The target is the bacterial large ribosomal subunit protein uL22: MAETKTGTQASMRFLRIAPRKIRLVAEMVRGKNVEEALNILRFTRKRSARHLTKLIKSAVANADQKGGVNVDRLYVGRLLVDGGPTLKRWRPRAMGRATPVRRRVSHITVVLEQRS

The starting binder is an antibody Fv: VH: QVQLVQSGAEVKKTGSSVKVSCKASGYDFDLYVIHWVRQAPGQALEWMGHFNLDFDEIKYNDKFKGRVTLTVDRSMSTAYMELSSLRSEDTAMYYCKTTDFGHTYWGQGTMVTVSS VL: DIVMTQSPDSLAVSLGERATINCKSSQSDYSKILKYDRQTWYQQKPGQPPKLLIYWASTRASGVPDRFSGSGSGTDFTLTISSLQAEDVAVYYCQNRYGQGYTFGQGTKVEIK

Structure prediction before any mutation:
């Protein structure tokens, strides 16, 4: 779920993918022109690539609706991946015992910039 | 609530210049685009140019051949449009406007009357 | 240069009847990255600045009554007022953002017959 309150950014919160896994894909696109970034993500076979694609497209739409923006000159200026709350789960073990298991969530923010 | 308040009506002689101000409030001025649009009496709307405050970039309608200068004062949240070498056909209502996802906000308009 | 041409230039419609305004652009303002047309409709009443009605060709702006709808794609767009009300008397403008910024149509004046 992508949201933006201002400017050329969009956010996605409570994504059920560990932050480390998202950061690996984010490094591939940070600093790239939007079109190049989207092409990289299209050929990336990671679950987080689809979410980053959706997020970047949302940010581009936010910028474009203002008018006076050249979409061809937009690039991924900042791409922030933060860890969310850890969800605890239990895994059955021998002798009737259970072991806690952590489920990680992530928050992602993309901020677009325009090259001169 | 978003508000754009423009300076008062002007009466100018041919060959002089006019500078119209547009003071913004109710939003983060530095993250949006101010467009300038004019309308001669009984005529269609005509785009003059824009100042993208987010990217610090200006574009002009080539029709005005360098007669338009757009500036801003970020500390005062105010945009300015200056039109030089005024002609009688520059008599028009001048508007500033900004857009934020599904909403468009216009200034009240500044009537500029050019006479010889 | 992009040219936006509206038809008709003026339109007289009885209260409660349908009003249809057409807009044709010389070039498409479709975004392949974003997958929408960057075409907009404005309403302008005498002595007032324009008011946003439709953006992205068919999306109604906040607070705009259901009787207003936009359709079309590419270079051909239509604004429809399904049941004309007295307060709908205005000049309507189409607008496209492709190229050098905004290009406006010449306007269509809608009156009560």
């Amino acid at each position: 779920m992508a949201e933006t309150k201002t400017g050329t950014q969009a956010s996605m919160r409570f994504l059920r993918i560990a932050p480390r896994k998202i950061r690996l894909v984010a490094e591939m696109v940070r600093g790239k022109n939007v079109e190049e970034a989207l092409n990289i993500l299209r050929f990336t076979r990671k679950r987080s690539a689809r979410h980053l694609t959706k997020l970047i497209k949302s940010a581009v739409a936010n910028a474009d609706q203002k008018g006076g923006v050249n979409v061809d000159r937009l690039y991924v200026g900042r791409l922030l991946v933060d860890g969310g709350p850890t969800l605890k789960r239990w895994r059955p073990r021998a002798m009737g015992r259970a072991t806690p298991v952590r489920r990680r969530v992530s928050h992602i923010t993309v901020v677009l910039e325009q090259r001169s | 609530q978003v508000q754009l308040v423009q300076s008062g009506a002007e009466v100018k002689k041919t060959g002089s210049s006019v500078k119209v101000s547009c003071k913004a409030s109710g939003y983060d001025f530095d993250l949006y685009v101010i467009h300038w649009v004019r309308q001669a009496p009984g005529q269609a709307l005509e785009w003059m140019g824009h100042f993208n405050l987010d990217f610090d970039e200006i574009k002009y309608n080539d029709k005005f051949k360098g007669r338009v200068t757009l500036t801003v004062d970020r500390s005062m949240s105010t945009a300015y449009m200056e039109l030089s070498s005024l002609r009688s056909e520059d008599t028009a209502m001048y508007y500033c406007k900004t857009t934020d996802f599904g909403h468009t906000y216009w200034g009240q308009g500044t009537m500029v009357t050019v006479s010889s | 240069d992009i040219v936006m041409t509206q038809s008709p230039d003026s339109l007289a419609v009885s209260l409660g009847e349908r009003a249809t305004i057409n807009c044709k652009s010389s070039q498409s303002d479709y975004s392949k990255i974003l997958k929408y047309d960057r075409q907009t409709w404005y309403q302008q009443k005498p002595g007032q600045p324009p008011k946003l009605l439709i953006y992205w060709a068919s999306t109604r702006a906040s607070g705009v009554p259901d009787r207003f709808s936009g359709s079309g794609s590419g270079t051909d767009f239509t604004l429809t007022i399904s049941s004309l009300q007295a307060e709908d008397v205005a000049v309507y403008y189409c607008q496209n953002r492709y190229g050098q910024g905004y290009t406006f149509g010449q306007g269509t004046k809608v009156e009560i017959k």

The site centers on a helix running through Lys57, Val60, Asp64, Gln65 and Lys66, and the following loop from Gly67 to Asn70. Nearby lie Thr8, Arg73, Leu74, Glu113 and Gln114. Target residues have no prefix, while H: and L: mark the antibody's heavy and light chains, each numbered sequentially. Every structure and binding effect here is computed, and none is measured.

Problem. In the heavy loops, H:Val33 rests against Lys66, H:Asp54 hydrogen-bonds to Thr8, and H:Phe101 lies on Gln65, bonding to it through its backbone. What follows from H:Val33→Thr, H:Asp54→Glu and H:Phe101→Arg?

Solution. The calculation favors the set, which becomes the current lead. H:Thr33 bonds to the backbone of Lys66 and Gly67. The longer H:Glu54 keeps Thr8 and reaches a salt bridge with Lys66, while H:Arg101 adds hydrogen bonds to Ser58 and Asn62. All three plausibly suit this polar surface, though their shares cannot be separated.

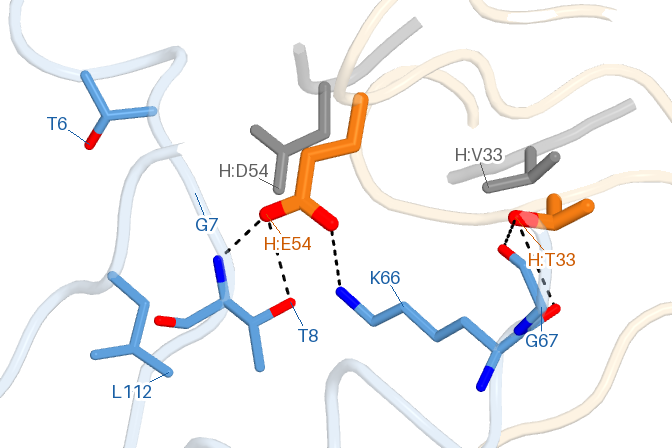
H:Asp54→Glu and H:Val33→Thr near Thr8, Lys66 and Gly67, with old side chains gray, new ones orange and target residues blue. Dashes in these pictures mark polar contacts in a single prediction; the text follows the consensus of the predictions, so the two can differ.

Problem. H:Thr99 packs against Gln65, L:Arg38 forms a salt bridge with Asp64, and L:Tyr102 grazes Gln65 and Gly67. How do H:Thr99→Ser, L:Arg38→Gln and L:Tyr102→Ile fare?

Solution. They are predicted to impair binding severely. The model cannot place the antibody reliably, so there are no new contacts to explain why.

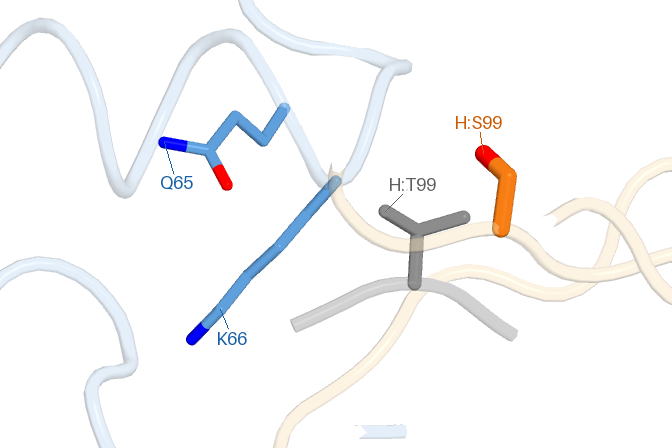
H:Thr99→Ser beside Gln65 and Lys66.

Problem. H:Phe55 in CDR-H2 covers Val69, Leu74, Glu113 and Gln114, while L:Tyr102 sits at the interface's rim. What do H:Phe55→His and L:Tyr102→Asn do?

Solution. The pair is disfavored by the calculation. H:His55 keeps Glu113 and Gln114 but loses Val69 and Leu74, and L:Asn102 finds no partner. A smaller, more polar ring probably covers those greasy side chains less well.

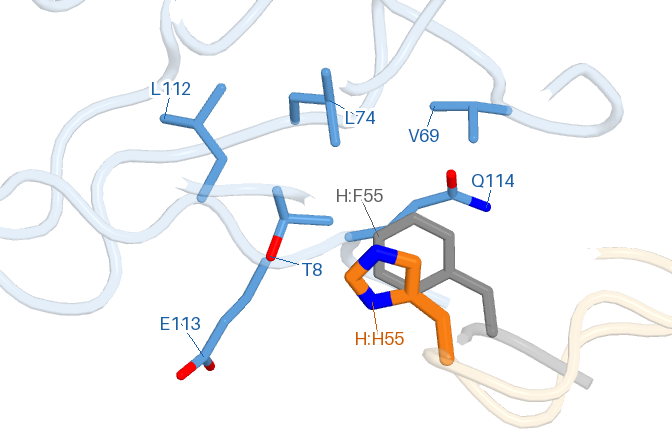
H:Phe55→His among Val69, Leu74, Glu113 and Gln114.

Problem. H:Tyr32 leans on Lys66, H:Thr99 on Gln65, and H:Arg101 bonds to Ser58, Asn62 and Gln65. What about H:Tyr32→Gln, H:Thr99→Gln and H:Arg101→Tyr?

Solution. Predicted binding is essentially unchanged, and the lead stays. H:Gln32 only brushes Lys66, H:Gln99 bonds to the backbone of Gln65, and H:Tyr101 leaves the helix for Lys5. Gains and losses may cancel.

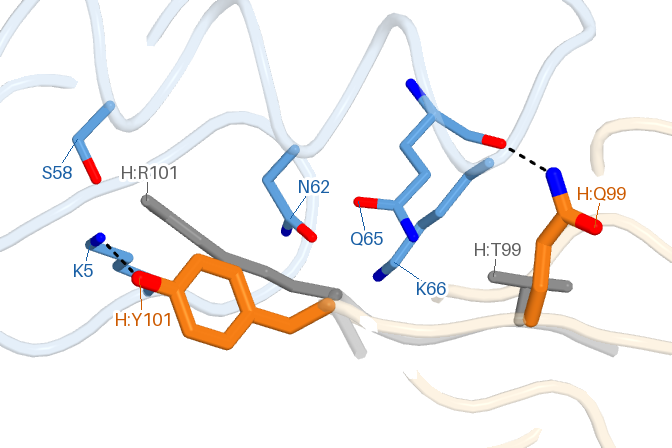
H:Arg101→Tyr and H:Thr99→Gln with Lys5, Ser58, Asn62 and Gln65.

Problem. Suppose H:Arg101→Tyr, replacing that same link to the helix, comes instead with L:Tyr102→Asn at the rim. What then?

Solution. This combination is predicted to impair binding. H:Tyr101 keeps its backbone bond to Gln65 and packs on Asn62, but the bonds to Ser58 and Asn62 are gone. L:Asn102 again has no partner, and since it appears in both disfavored pairs, it may share the blame.

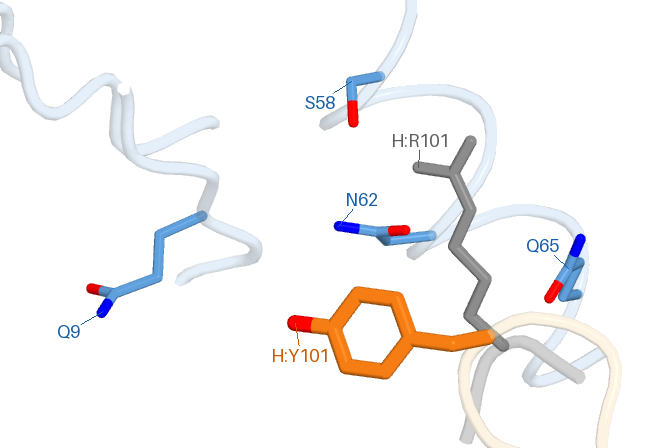
H:Arg101→Tyr near Ser58, Asn62 and Gln65.

Problem. H:Tyr32 contacts Lys66, H:Asn52 bonds to the backbone of Gly67 and lies on Gly68, and L:Tyr36 touches Ala61 and bonds to Asp64. How do H:Tyr32→Asp, H:Asn52→Ile and L:Tyr36→Asn compare with the lead?

Solution. The calculation disfavors them. Both shortened side chains lose the target, and H:Ile52 packs on Gly68 and Val69 without a hydrogen bond. The glycine loop exposes its backbone, which likely suits an amide better than a hydrocarbon.

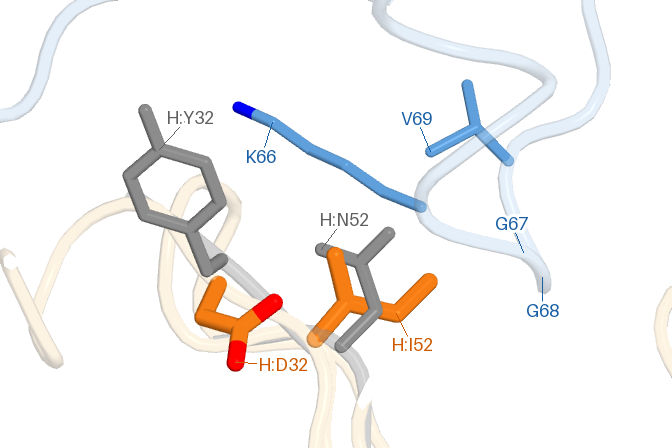
H:Asn52→Ile and H:Tyr32→Asp along Lys66 to Val69.

Problem. H:Glu54 holds Thr8 and Lys66, H:Phe55 covers the Val69 and Leu74 patch, and the backbone of H:Gly102 bonds to Gln65. What comes of H:Glu54→Val, H:Phe55→Leu and H:Gly102→Ala?

Solution. They are strongly disfavored by the calculation, and no dependable pose emerges. Removing a charge and an aromatic ring side by side could be responsible, as could stiffening CDR-H3 at its glycine.

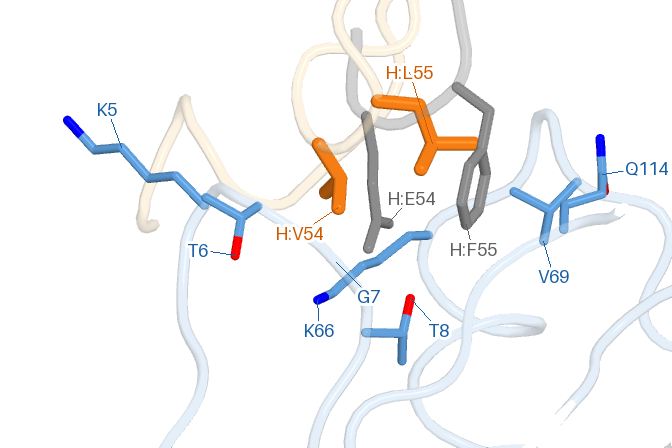
H:Phe55→Leu and H:Glu54→Val near Thr8, Lys66, Val69 and Gln114.

Problem. L:Ser31 in CDR-L1 has no lasting contact, while L:Gln100 in CDR-L3 bonds to the backbone of Gly68 and Val69. What is the effect of L:Ser31→Phe with L:Gln100→Leu?

Solution. Binding is predicted to improve, and both changes enter the current lead. L:Phe31 settles onto Val60, Asp64 and Val71, whereas L:Leu100 gives up the hydrogen bonds and only skims the loop. Burying the valines under a ring is the likelier benefit, although neither change is tested alone.

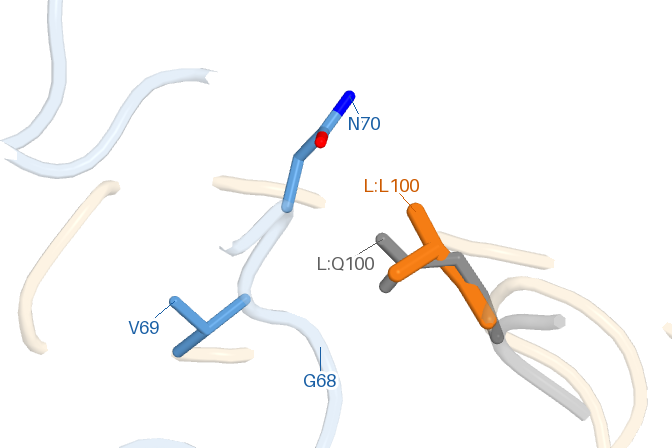
L:Gln100→Leu beside Gly68, Val69 and Asn70.

Problem. H:Glu57 pairs with Arg73 and bonds to Gln114, and L:Arg38 pairs with Asp64. Where do H:Glu57→Thr and L:Arg38→Gln take the design?

Solution. Together they are predicted to impair binding. H:Thr57 bonds to the backbone of Gly68, and L:Gln38 hardly reaches Asp64. The lost salt bridges may matter here, particularly with no hydrogen bond to Asp64 in exchange.

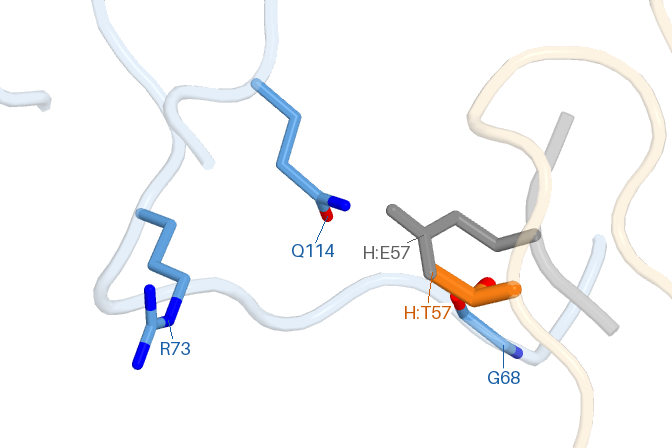
H:Glu57→Thr with Gly68, Arg73 and Gln114.

Problem. L:Phe31 lies across Val60, Asp64 and Val71, L:Tyr36 bonds to Asp64, and L:Arg97 holds that residue by both its charge and its backbone. What happens with L:Phe31→Arg, L:Tyr36→His and L:Arg97→Phe?

Solution. The calculation disfavors this round. L:Arg31 keeps Val71 and gains a salt bridge to Asp72, but the other two lose the target. The new charge pair apparently cannot repay the loosened hold on Asp64 and Val60.

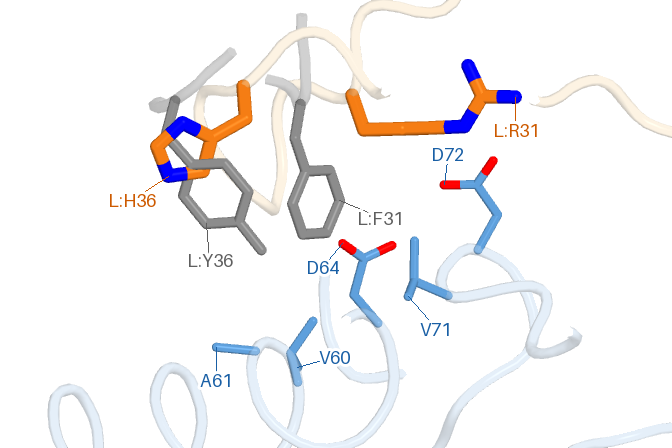
L:Phe31→Arg and L:Tyr36→His around Val60, Asp64, Val71 and Asp72.

Problem. H:Glu54 links Thr8 with Lys66, and L:Leu34 fits against Lys57, Val60 and Ala61. How do H:Glu54→Gln and L:Leu34→Trp perform?

Solution. Predicted binding is impaired. H:Gln54 still hydrogen-bonds to Thr8 and Lys66 but cannot form a salt bridge, and L:Trp34 trades Ala61 for Leu38. Either the missing charge or the bulkier ring could account for it.

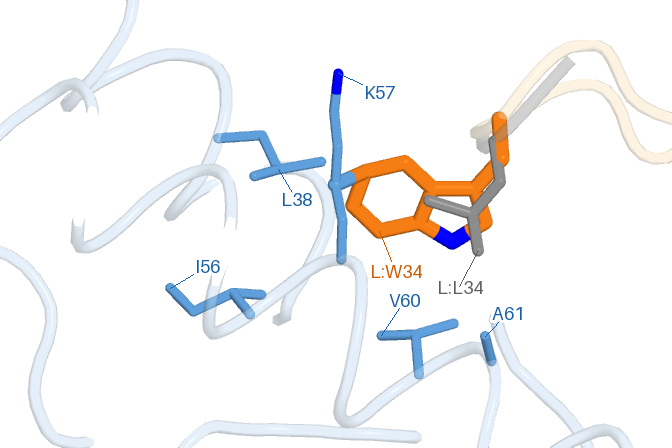
L:Leu34→Trp near Leu38, Lys57, Val60 and Ala61.

Problem. The backbone of H:Leu31 bonds to Lys66, L:Tyr36 bonds to Asp64, and L:Tyr102 brushes Gly67. What do H:Leu31→Phe, L:Tyr36→Phe and L:Tyr102→Asp bring?

Solution. These are disfavored by the calculation. H:Phe31 keeps its backbone bond and adds Gly7, L:Phe36 lacks the hydroxyl to bond with Asp64, and L:Asp102 makes no stable contact. Leaving that carboxylate without a replacement partner may contribute.

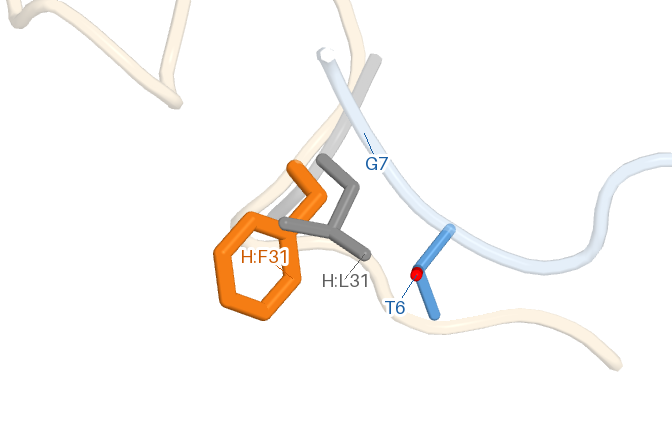
H:Leu31→Phe beside Thr6 and Gly7.

Problem. H:Leu31 contacts Lys66, H:Asn52 bonds to the backbone of Gly67 and Gly68, and L:Arg97 grips Asp64. What of H:Leu31→Trp, H:Asn52→Asp and L:Arg97→Asn?

Solution. The trio is predicted to impair binding. H:Trp31 shifts to Lys5 and Thr6, H:Asp52 exchanges the glycine loop for a salt bridge with Lys66, and L:Asn97 scarcely meets Asp64. Aspartate's carboxylate cannot donate hydrogen bonds, and asparagine lacks arginine's reach and charge, so both plausibly cost something.

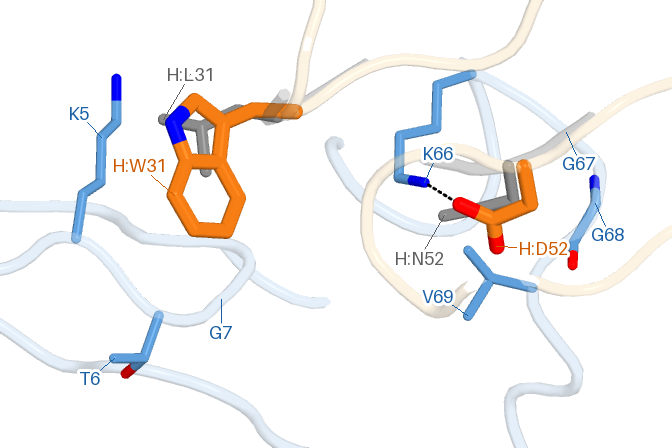
H:Asn52→Asp and H:Leu31→Trp with Lys5, Thr6, Lys66, Gly67 and Gly68.

Problem. In CDR-H3, H:Thr99 now only grazes Gln65 and Lys66, and H:Asp100 has no regular partner, while L:Tyr36 bonds to Asp64. How do H:Thr99→Ser, H:Asp100→Glu and L:Tyr36→Lys turn out?

Solution. The calculation favors them, and all three join the current lead. H:Ser99 and H:Glu100 touch the target lightly, and L:Lys36 holds no contact. Nearby, L:Trp56 takes up a hydrogen bond to Asp64, while H:Thr33 and H:His35 close on Gly67. The gain may be indirect, but L:Trp56 makes the same bond in the disfavored round with L:Asn36, so the contacts explain little.

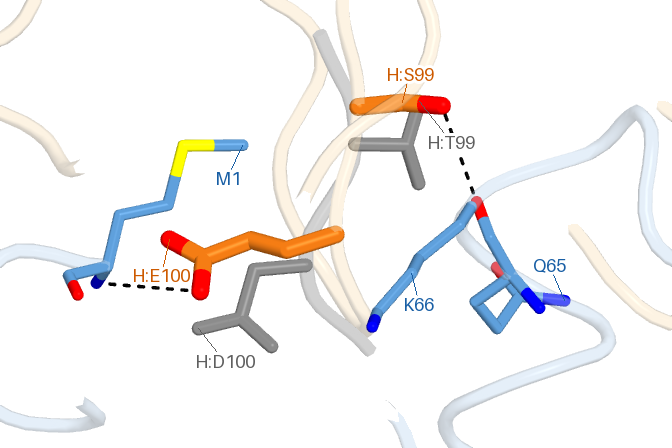
H:Thr99→Ser and H:Asp100→Glu near Met1, Gln65 and Lys66.

Problem. H:Glu57 engages Arg73 and Gln114, L:Gly99 has no contact, and L:Tyr102 skims Gly67. What results from H:Glu57→Thr, L:Gly99→Lys and L:Tyr102→Ile?

Solution. The calculation is indifferent, so the lead is kept. H:Thr57 only brushes Gly68 and Gln114, and neither light-chain residue engages the target. The Arg73 salt bridge seems dispensable here, perhaps because it lies at the edge of the site.

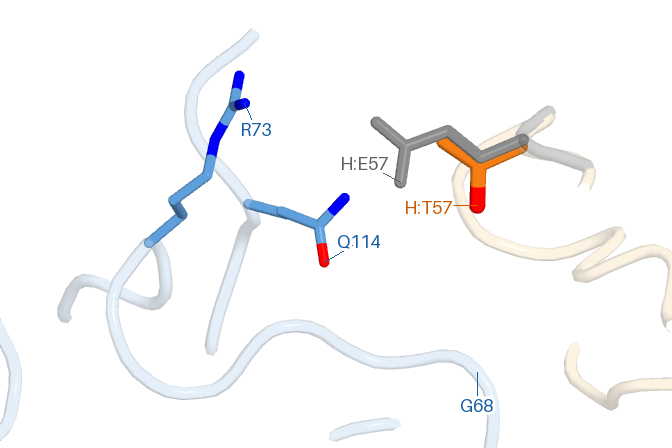
H:Glu57→Thr near Gly68, Arg73 and Gln114.

Problem. H:Ser99 lightly touches Gln65 and Lys66, and H:Tyr105 has no target partner. What do H:Ser99→Arg and H:Tyr105→Gln do?

Solution. They leave predicted binding about level and are not carried forward. H:Arg99 packs and hydrogen-bonds with Gln65, and H:Gln105 stays clear. L:Trp56 loses Asp64 and other contacts reshuffle, possibly offsetting the gain.

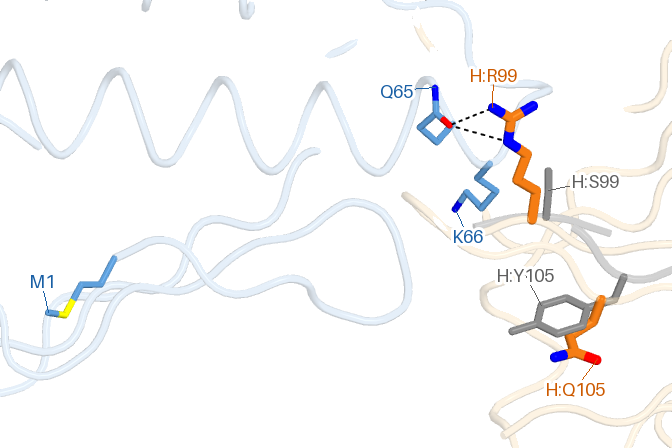
H:Ser99→Arg and H:Tyr105→Gln with Met1, Gln65 and Lys66.

Problem. H:Glu57 and L:Arg38 pair with Arg73 and Asp64 respectively, and L:Lys32 has no steady contact. How do H:Glu57→Thr, L:Lys32→Ser and L:Arg38→Gln fare on this lead?

Solution. They are neither favored nor disfavored, and the lead stands. H:Thr57 makes only glancing contacts and L:Ser32 none, but L:Gln38 now hydrogen-bonds to Asp64, which L:Leu34 also touches. That may explain why losing both salt bridges is tolerated this time, though the surrounding sequence also differs.

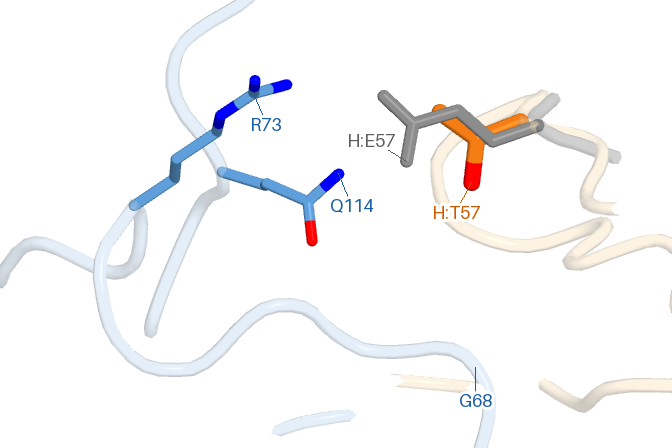
H:Glu57→Thr beside Gly68, Arg73 and Gln114.

The best design carries H:Val33→Thr, H:Asp54→Glu, H:Thr99→Ser, H:Asp100→Glu, H:Phe101→Arg, L:Ser31→Phe, L:Tyr36→Lys and L:Gln100→Leu. It is predicted to bind far better than the start, with moderate confidence in its modelled interface.

Its sequence is: VH: QVQLVQSGAEVKKTGSSVKVSCKASGYDFDLYTIHWVRQAPGQALEWMGHFNLEFDEIKYNDKFKGRVTLTVDRSMSTAYMELSSLRSEDTAMYYCKTSERGHTYWGQGTMVTVSS VL: DIVMTQSPDSLAVSLGERATINCKSSQSDYFKILKKDRQTWYQQKPGQPPKLLIYWASTRASGVPDRFSGSGSGTDFTLTISSLQAEDVAVYYCQNRYGLGYTFGQGTKVEIK

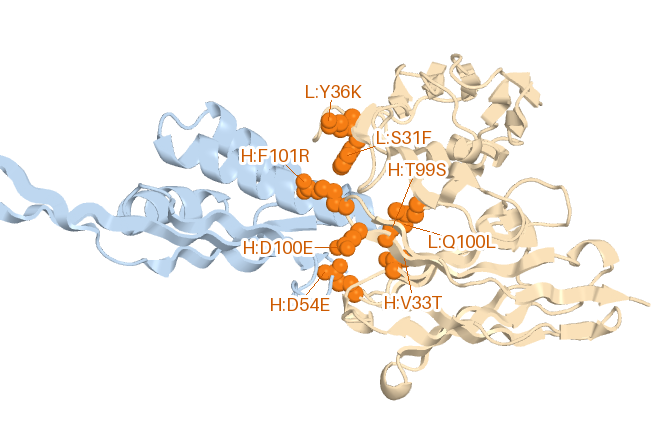
The whole final complex, with the target pale blue, the binder pale orange and side chains that differ from the start as orange spheres.

What does this target want? Every round combines changes, so single positions are inferences. The predictions favor opposite charges at the end of the helix: H:Glu54 between Lys66 and Thr8, and L:Arg97 at Asp64, supported by L:Arg38 and L:Trp56. They favor compact polar side chains along the Lys66 to Gly68 backbone, as at H:Thr33, H:His35 and H:Asn52, and a long hydrogen-bond donor, H:Arg101, toward Ser58 and Asn62. The greasy patches suit H:Phe55 over Val69 and Leu74, L:Phe31 over Val60 and Val71, and L:Leu34 against Val60 and Ala61.

H:57 and H:99 appear more forgiving. The predictions argue against combinations that remove the charge at H:54 or L:97, replace either of those phenylalanines or H:Asn52, enlarge H:31 or L:34, or put a short polar residue at L:102. A new salt bridge is no assurance of better predicted binding when it comes at the expense of these contacts.